User: An isoleucine on a strand of my target, an acylphosphatase from Microbacteriaceae, meets both backbone and side chains of a nanobody.

The target is: MKRVHIIVTGTVQGVGFRYATKAEAERLGVTGWVRNVGSDRVEAEVQGDDDRVDEMQRWLQHGPPYAAVERINVGDAAIVDGEERFRILRTE

The starting nanobody is: QVQLVESGGGLVQPGGSLRLSCAASGFTFSSYNMAWFRQAPGKEREGVSWLTAKGIIETYVDSVKDRFTISRHNANNTVYLQMNMLKPEDTAIYYCAATNKKRYFGRASEYQYWGQGTQVTVSS

Predicted structure:
Amino acid sequence: MKRVHIIVTGTVQGVGFRYATKAEAERLGVTGWVRNVGSDRVEAEVQGDDDRVDEMQRWLQHGPPYAAVERINVGDAAIVDGEERFRILRTE
Amino acid sequence: QVQLVESGGGLVQPGGSLRLSCAASGFTFSSYNMAWFRQAPGKEREGVSWLTAKGIIETYVDSVKDRFTISRHNANNTVYLQMNMLKPEDTAIYYCAATNKKRYFGRASEYQYWGQGTQVTVSS
């Protein structure tokens, strides 16, 4: 089990990115959250089985069909005990 | 035959810069995603940065954010890693890697071809 922190930069807002991220996270059985940041970023934390988290990171590289991802930053995050869902958080 | 040949490693002081190069041959370079991995003594090989075949999407691990820049020049079949503001923790053997898988991220098992590596040592 691992948790990662991801920032996706590009044309990634206003294209359904957050909702598509939640749908993919639920399909993979990973937990965490996603939010918009500023005007050009989507930020997420993703937790679950290592292979499931890796697959989620691969999906976030491209996002939904109309997104145009330009840059990704990825780092480790501390495990959150008892996290049971994937949520969309308020824009920062 | 496929070859990836890294160069540009060396000894540098903290805060210094190095530019790594990886010359590729033996495959259609423009169709391959390129990556840099590193392996520090006693540690597993880890992804540092990777760049899609089209050169559009750059990915970086947080530990190198805003310090390293990946790029590629398809005309000379070369991928680069510009490393600025180097720290002792960047000391490692750096490996160039290539894959033509459509969906990949940064796991070493997703890469088909590897160079022999170039040593980067950051020390006073």

How do they fit together?

Model: All structures and binding outcomes here are computed, not measured. Numbering is sequential along each chain, with no antibody scheme.

That isoleucine is the target's Ile72. The binder's Glu58, Tyr60 and Asp62 form backbone hydrogen bonds along its strand, at Glu70, Ile72 and Val74. Binder Ile57 rests on target Val69, and Thr59 on Ile72. CDR3 reaches a target helix, and its Arg107 forms salt bridges with the target's Asp51 and Asp54.

User: What does Y104F+F105L do in CDR3?

Model: Predicted binding is much stronger, and this design becomes the baseline. Binder Phe105 lies against target Gln57, Arg58, Gln61 and Val74, whereas Leu105 settles against Asp54, Gln57 and Arg58. Position 104 loses its hydroxyl and stays peripheral, brushing Arg58 as well as Gln61. Leucine may better fit the carbon stems of these polar helix residues, though neither change is tested alone.

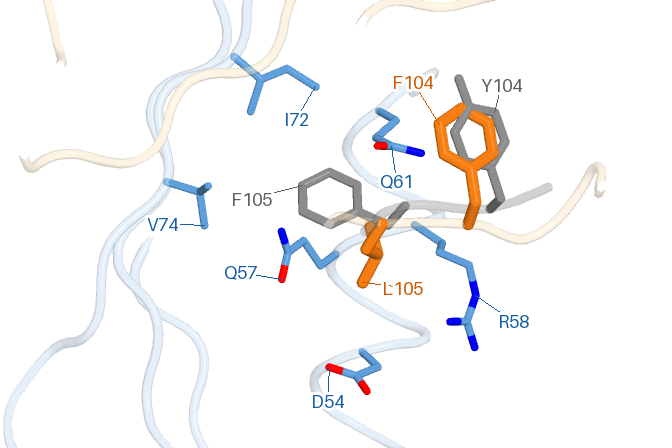
Y104F+F105L near target Asp54, Gln57, Arg58 and Gln61, with old side chains gray, new ones orange and target residues blue. Dashes in these pictures mark polar contacts in a single prediction; the discussion ignores those that don't recur across predictions.

User: What about I57R+L105I?

Model: It is expected to hurt badly. In the baseline, CDR2's Ile57 covers target Val69 and Ile72, a hydrophobic patch that may suit arginine poorly. Ile105 also branches closer to the backbone than leucine. No reliable pose emerges, so the new contacts are unknown.

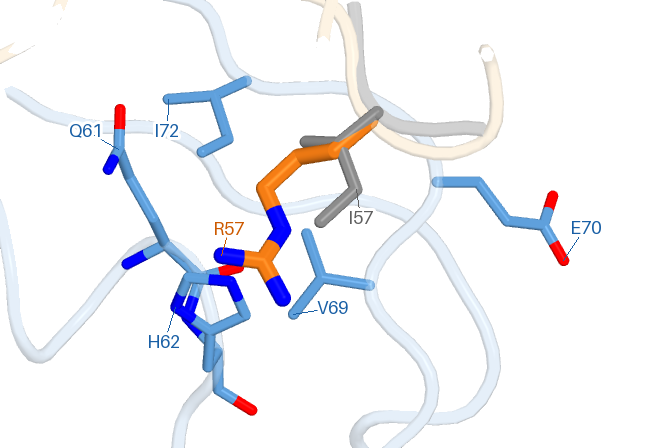
I57R overlaid on the baseline pose, near target Val69, Glu70 and Ile72.

User: And F104W+L105P?

Model: This design is expected to be a far weaker binder, with no dependable placement on the target. Tryptophan enlarges a lightly engaged residue, while proline replaces the leucine lying against the target helix. Proline also restricts the backbone, which could reshape CDR3.

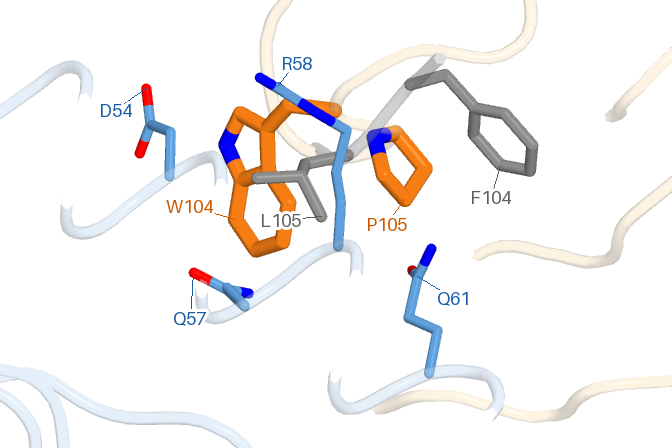
F104W+L105P overlaid on the baseline pose, beside target Asp54, Gln57, Arg58 and Gln61.

User: How does I57V+R103E fare?

Model: Predicted binding is much weaker, and the pose is uncertain. Valine offers less surface to target Val69 and Ile72. In CDR3, Arg103 forms a salt bridge with target Glu55, so glutamate could turn attraction into repulsion. Either change might be responsible.

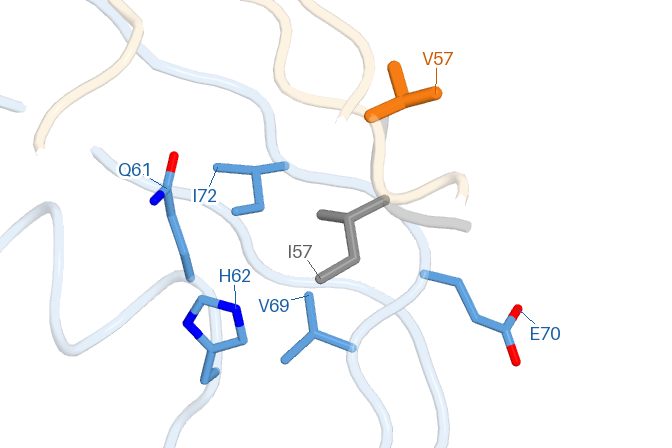
I57V overlaid on the baseline pose, near target Val69 and Ile72.

User: What happens with T59F+R103Y?

Model: The pair is expected to hurt greatly. Binder Thr59 sits on target Ile72 within the paired strands, where a phenyl ring may be too bulky. Tyr103 cannot keep the salt bridge to target Glu55. Without a trustworthy pose, these explanations are tentative.

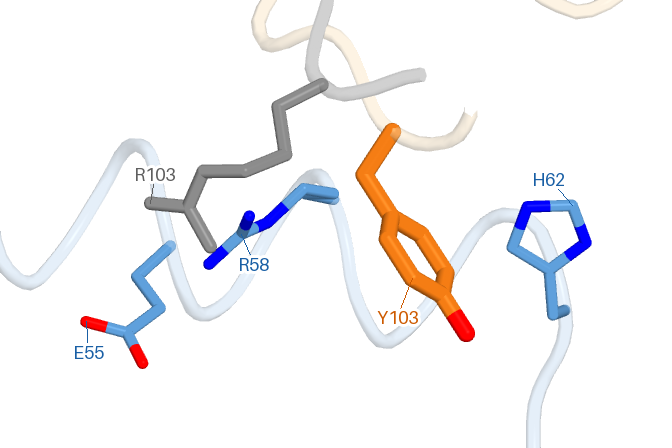
R103Y with target Glu55, Arg58 and His62.

User: What is the prediction for E58G+L105D?

Model: A far weaker binder is expected, with no settled pose. Binder Glu58 bonds to target Glu70 and Ile72 through its backbone. Glycine keeps those atoms, but its flexibility may loosen the strand. Asp105 would replace hydrophobic packing with a negative charge near target Asp54.

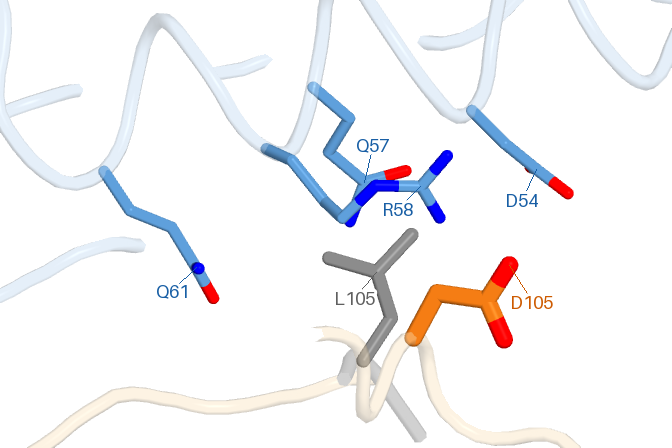
L105D overlaid on the baseline pose, beside target Asp54, Gln57 and Arg58.

User: And E58Y+L105Y?

Model: Predicted binding is again much weaker. Tyrosine could in principle keep the backbone bonds of binder Glu58, while at 105 its ring may crowd the helix surface that leucine occupies. The complex is too uncertain to show what either ring touches.

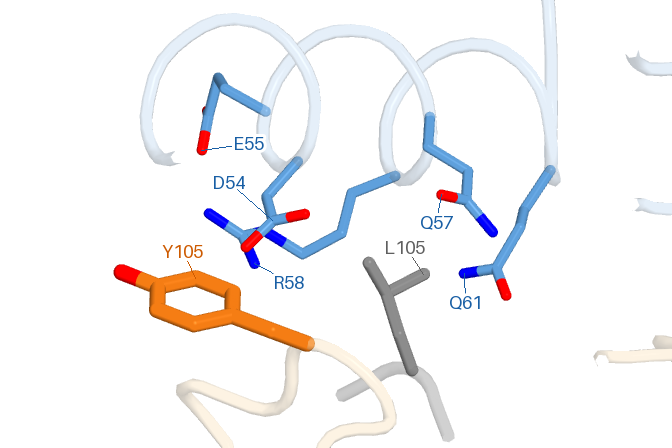
L105Y overlaid on the baseline pose, beside target Asp54, Gln57, Arg58 and Gln61.

User: What does I57T+L105P do?

Model: It is expected to hurt severely, and it yields no convincing pose. Threonine brings a hydroxyl to the target's nonpolar Val69 and Ile72, and proline again removes leucine's packing on the helix. Both parts of the interface are altered, so the effects cannot be separated.

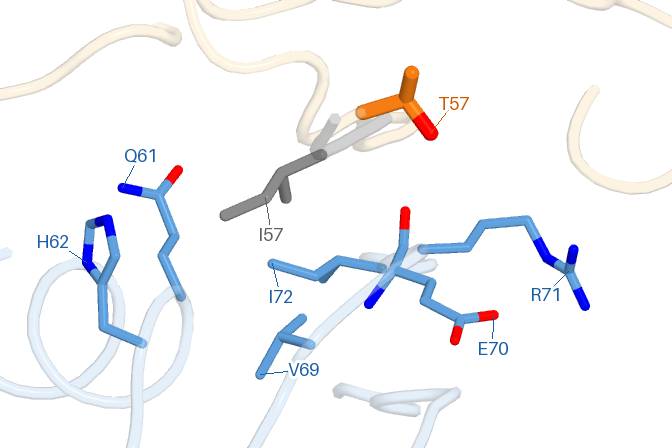
I57T overlaid on the baseline pose, near target Val69, Glu70 and Ile72.

User: How about R103F+L105H?

Model: This design is expected to bind far more weakly. Phe103 has no charge to pair with target Glu55, and His105 puts a flat, polar ring where leucine meets Asp54, Gln57 and Arg58. A poorer fit is plausible, but the new arrangement is unresolved.

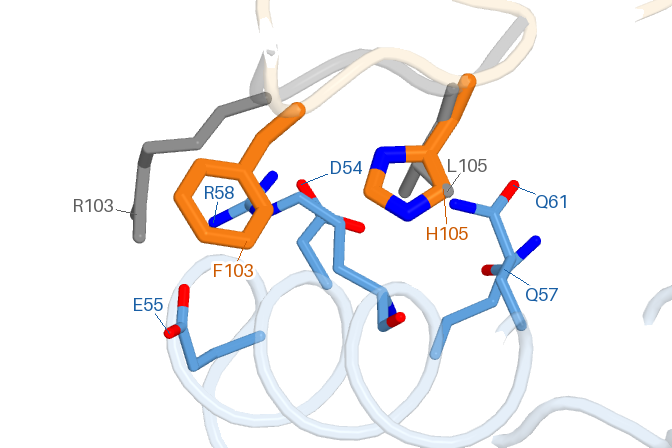
R103F+L105H overlaid on the baseline pose, near target Asp54, Glu55, Gln57 and Arg58.

User: And R103Y+L105F?

Model: Predicted binding is much weaker, although here there is a pose to read. Binder Tyr103 leans on target Arg58, replacing the salt bridge to Glu55. Phe105 touches target Gln57 and Val74 but gives up leucine's contacts with Asp54 and Arg58, which may be the costly shift. Binder Arg107 also moves away from the like-charged target Lys2, without rescuing the design.

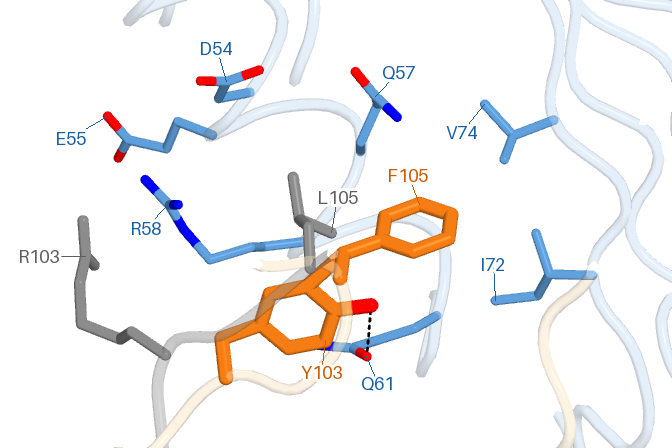
R103Y+L105F with target Asp54, Glu55, Gln57, Arg58 and Val74.

User: What comes of E58Y+T99V?

Model: These changes are expected to hurt a great deal, leaving no credible pose. CDR3's Thr99 has no lasting target contact, and Glu58 pairs through its backbone, so the contacts do not explain the loss. An indirect effect on the binder's shape is possible.

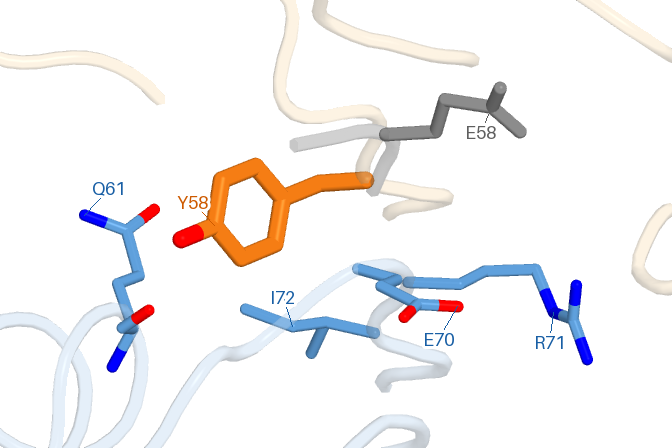
E58Y overlaid on the baseline pose, near target Glu70, Arg71 and Ile72.

User: What about S31T+L105F?

Model: Expect a much weaker binder, whose placement is unclear. CDR1's Ser31 makes no regular contact with the target and threonine is a modest change. Suspicion therefore falls on exchanging leucine's fit against the target helix for a larger ring.

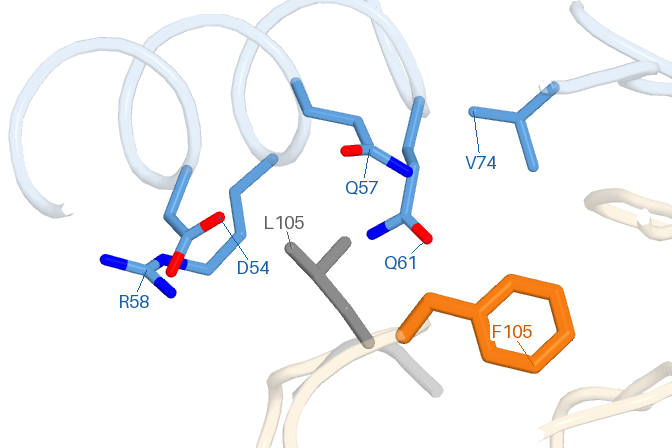
L105F overlaid on the baseline pose, near target Asp54, Gln57, Arg58 and Val74.

User: And I56N+F104W?

Model: Predicted binding is about the same, so the baseline stays. In CDR2, Asn56 grazes target Val69 and Glu70 just as isoleucine does. Trp104 packs against target Asp54 and Gln57, and binder Trp50 and Thr59 gain contact with Val74, without a net benefit. That tryptophan is tolerated here suggests proline is the main problem in F104W+L105P.

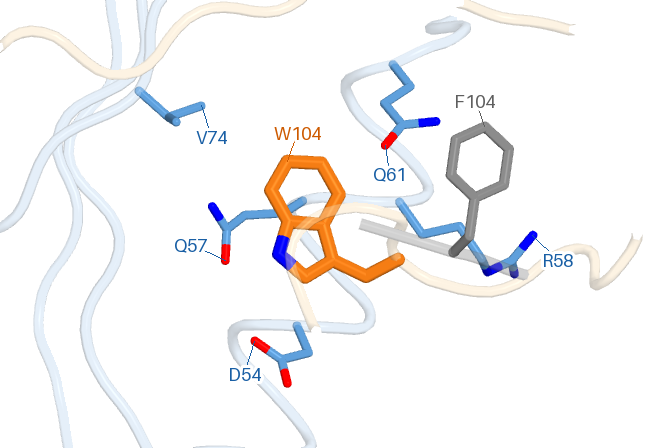
F104W with target Asp54, Gln57, Arg58 and Gln61.

User: What does I56Y+R103Q do?

Model: It is expected to help, and this design becomes the baseline. Binder Tyr56 only skims target Glu70. Gln103 trades the Glu55 salt bridge for packing against target Arg58, so that bridge appears dispensable. A neutral residue may sit more comfortably beside Arg58, but Tyr103 also reaches it in a much poorer design, and Tyr56 could be contributing.

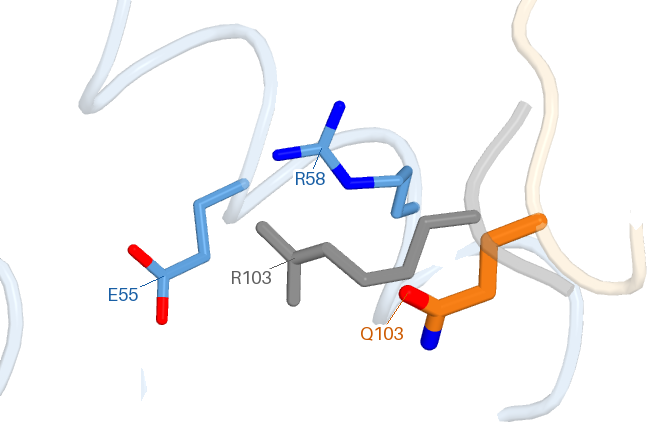
R103Q with target Glu55 and Arg58.

User: How does Q103R+L105F compare?

Model: Predicted binding is far weaker, with no reliable pose. Both positions revert to their starting residues, replacing Gln103 against target Arg58 and Leu105 against Asp54, Gln57 and Arg58. Every return to Phe105 accompanies a large loss, though always alongside another change.

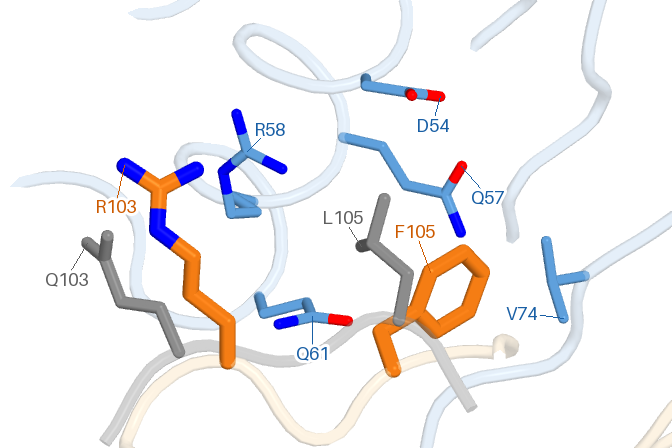
Q103R+L105F overlaid on the baseline pose, near target Asp54, Gln57 and Arg58.

User: And S31K+Y111F?

Model: This design is expected to be a stronger binder, and both changes are kept. It adds a positive charge in CDR1 and removes a hydroxyl in CDR3. Neither position holds a steady target contact before or after, so the contacts leave the gain unexplained.

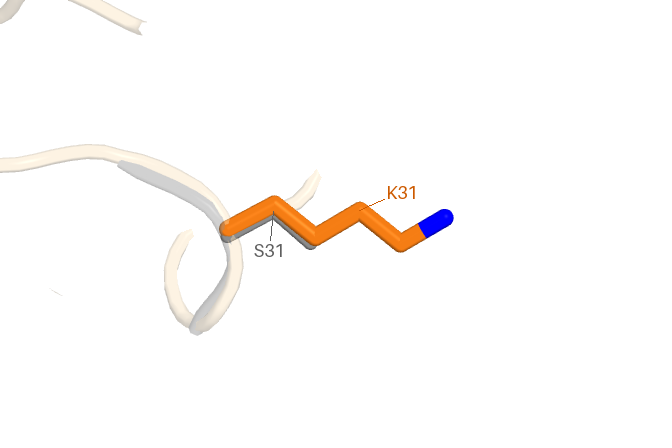
S31K, with no target residue near enough to be drawn.

User: Which design is best overall?

Model: That one, carrying S31K+I56Y+R103Q+Y104F+F105L+Y111F. Its predicted binding is much stronger than the starting design's, and its interface is modelled with confidence.

Its sequence is: QVQLVESGGGLVQPGGSLRLSCAASGFTFSKYNMAWFRQAPGKEREGVSWLTAKGYIETYVDSVKDRFTISRHNANNTVYLQMNMLKPEDTAIYYCAATNKKQFLGRASEFQYWGQGTQVTVSS

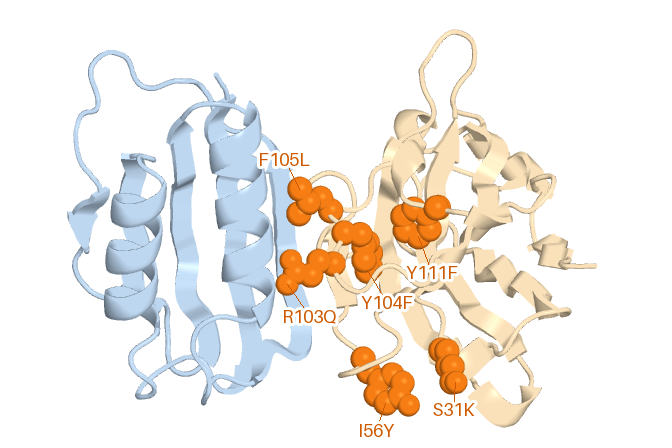
The final complex, with the target pale blue, the binder pale orange and side chains that differ from the start as orange spheres.

User: So what does this target want from a binder?

Model: The predictions favor backbone pairing along the target strand from Glu70 to Val74, supplied by binder Glu58, Tyr60 and Asp62. Hydrophobic Ile57 covers target Val69 and Ile72, compact Thr59 rests on Ile72, and the framework's Tyr60 and Lys65 lie against target Arg71 and Asn73.

At the target helix, they favor a medium-sized aliphatic residue, the binder's Leu105, against Asp54, Gln57 and Arg58. Beside it, neutral Gln103 packs on target Arg58, Phe104 makes a backbone hydrogen bond to Gln61, and Arg107 forms a salt bridge with Asp54 despite lying near Lys2. Binder positions 56 and 104 appear to allow some variety.

The predictions disfavor rings, proline, aspartate or even isoleucine at binder position 105, aromatics or glutamate at 103, and the replacements tried at 57, 58 and 59. Because every change comes paired with another, these preferences are inferences, best supported for keeping Leu105.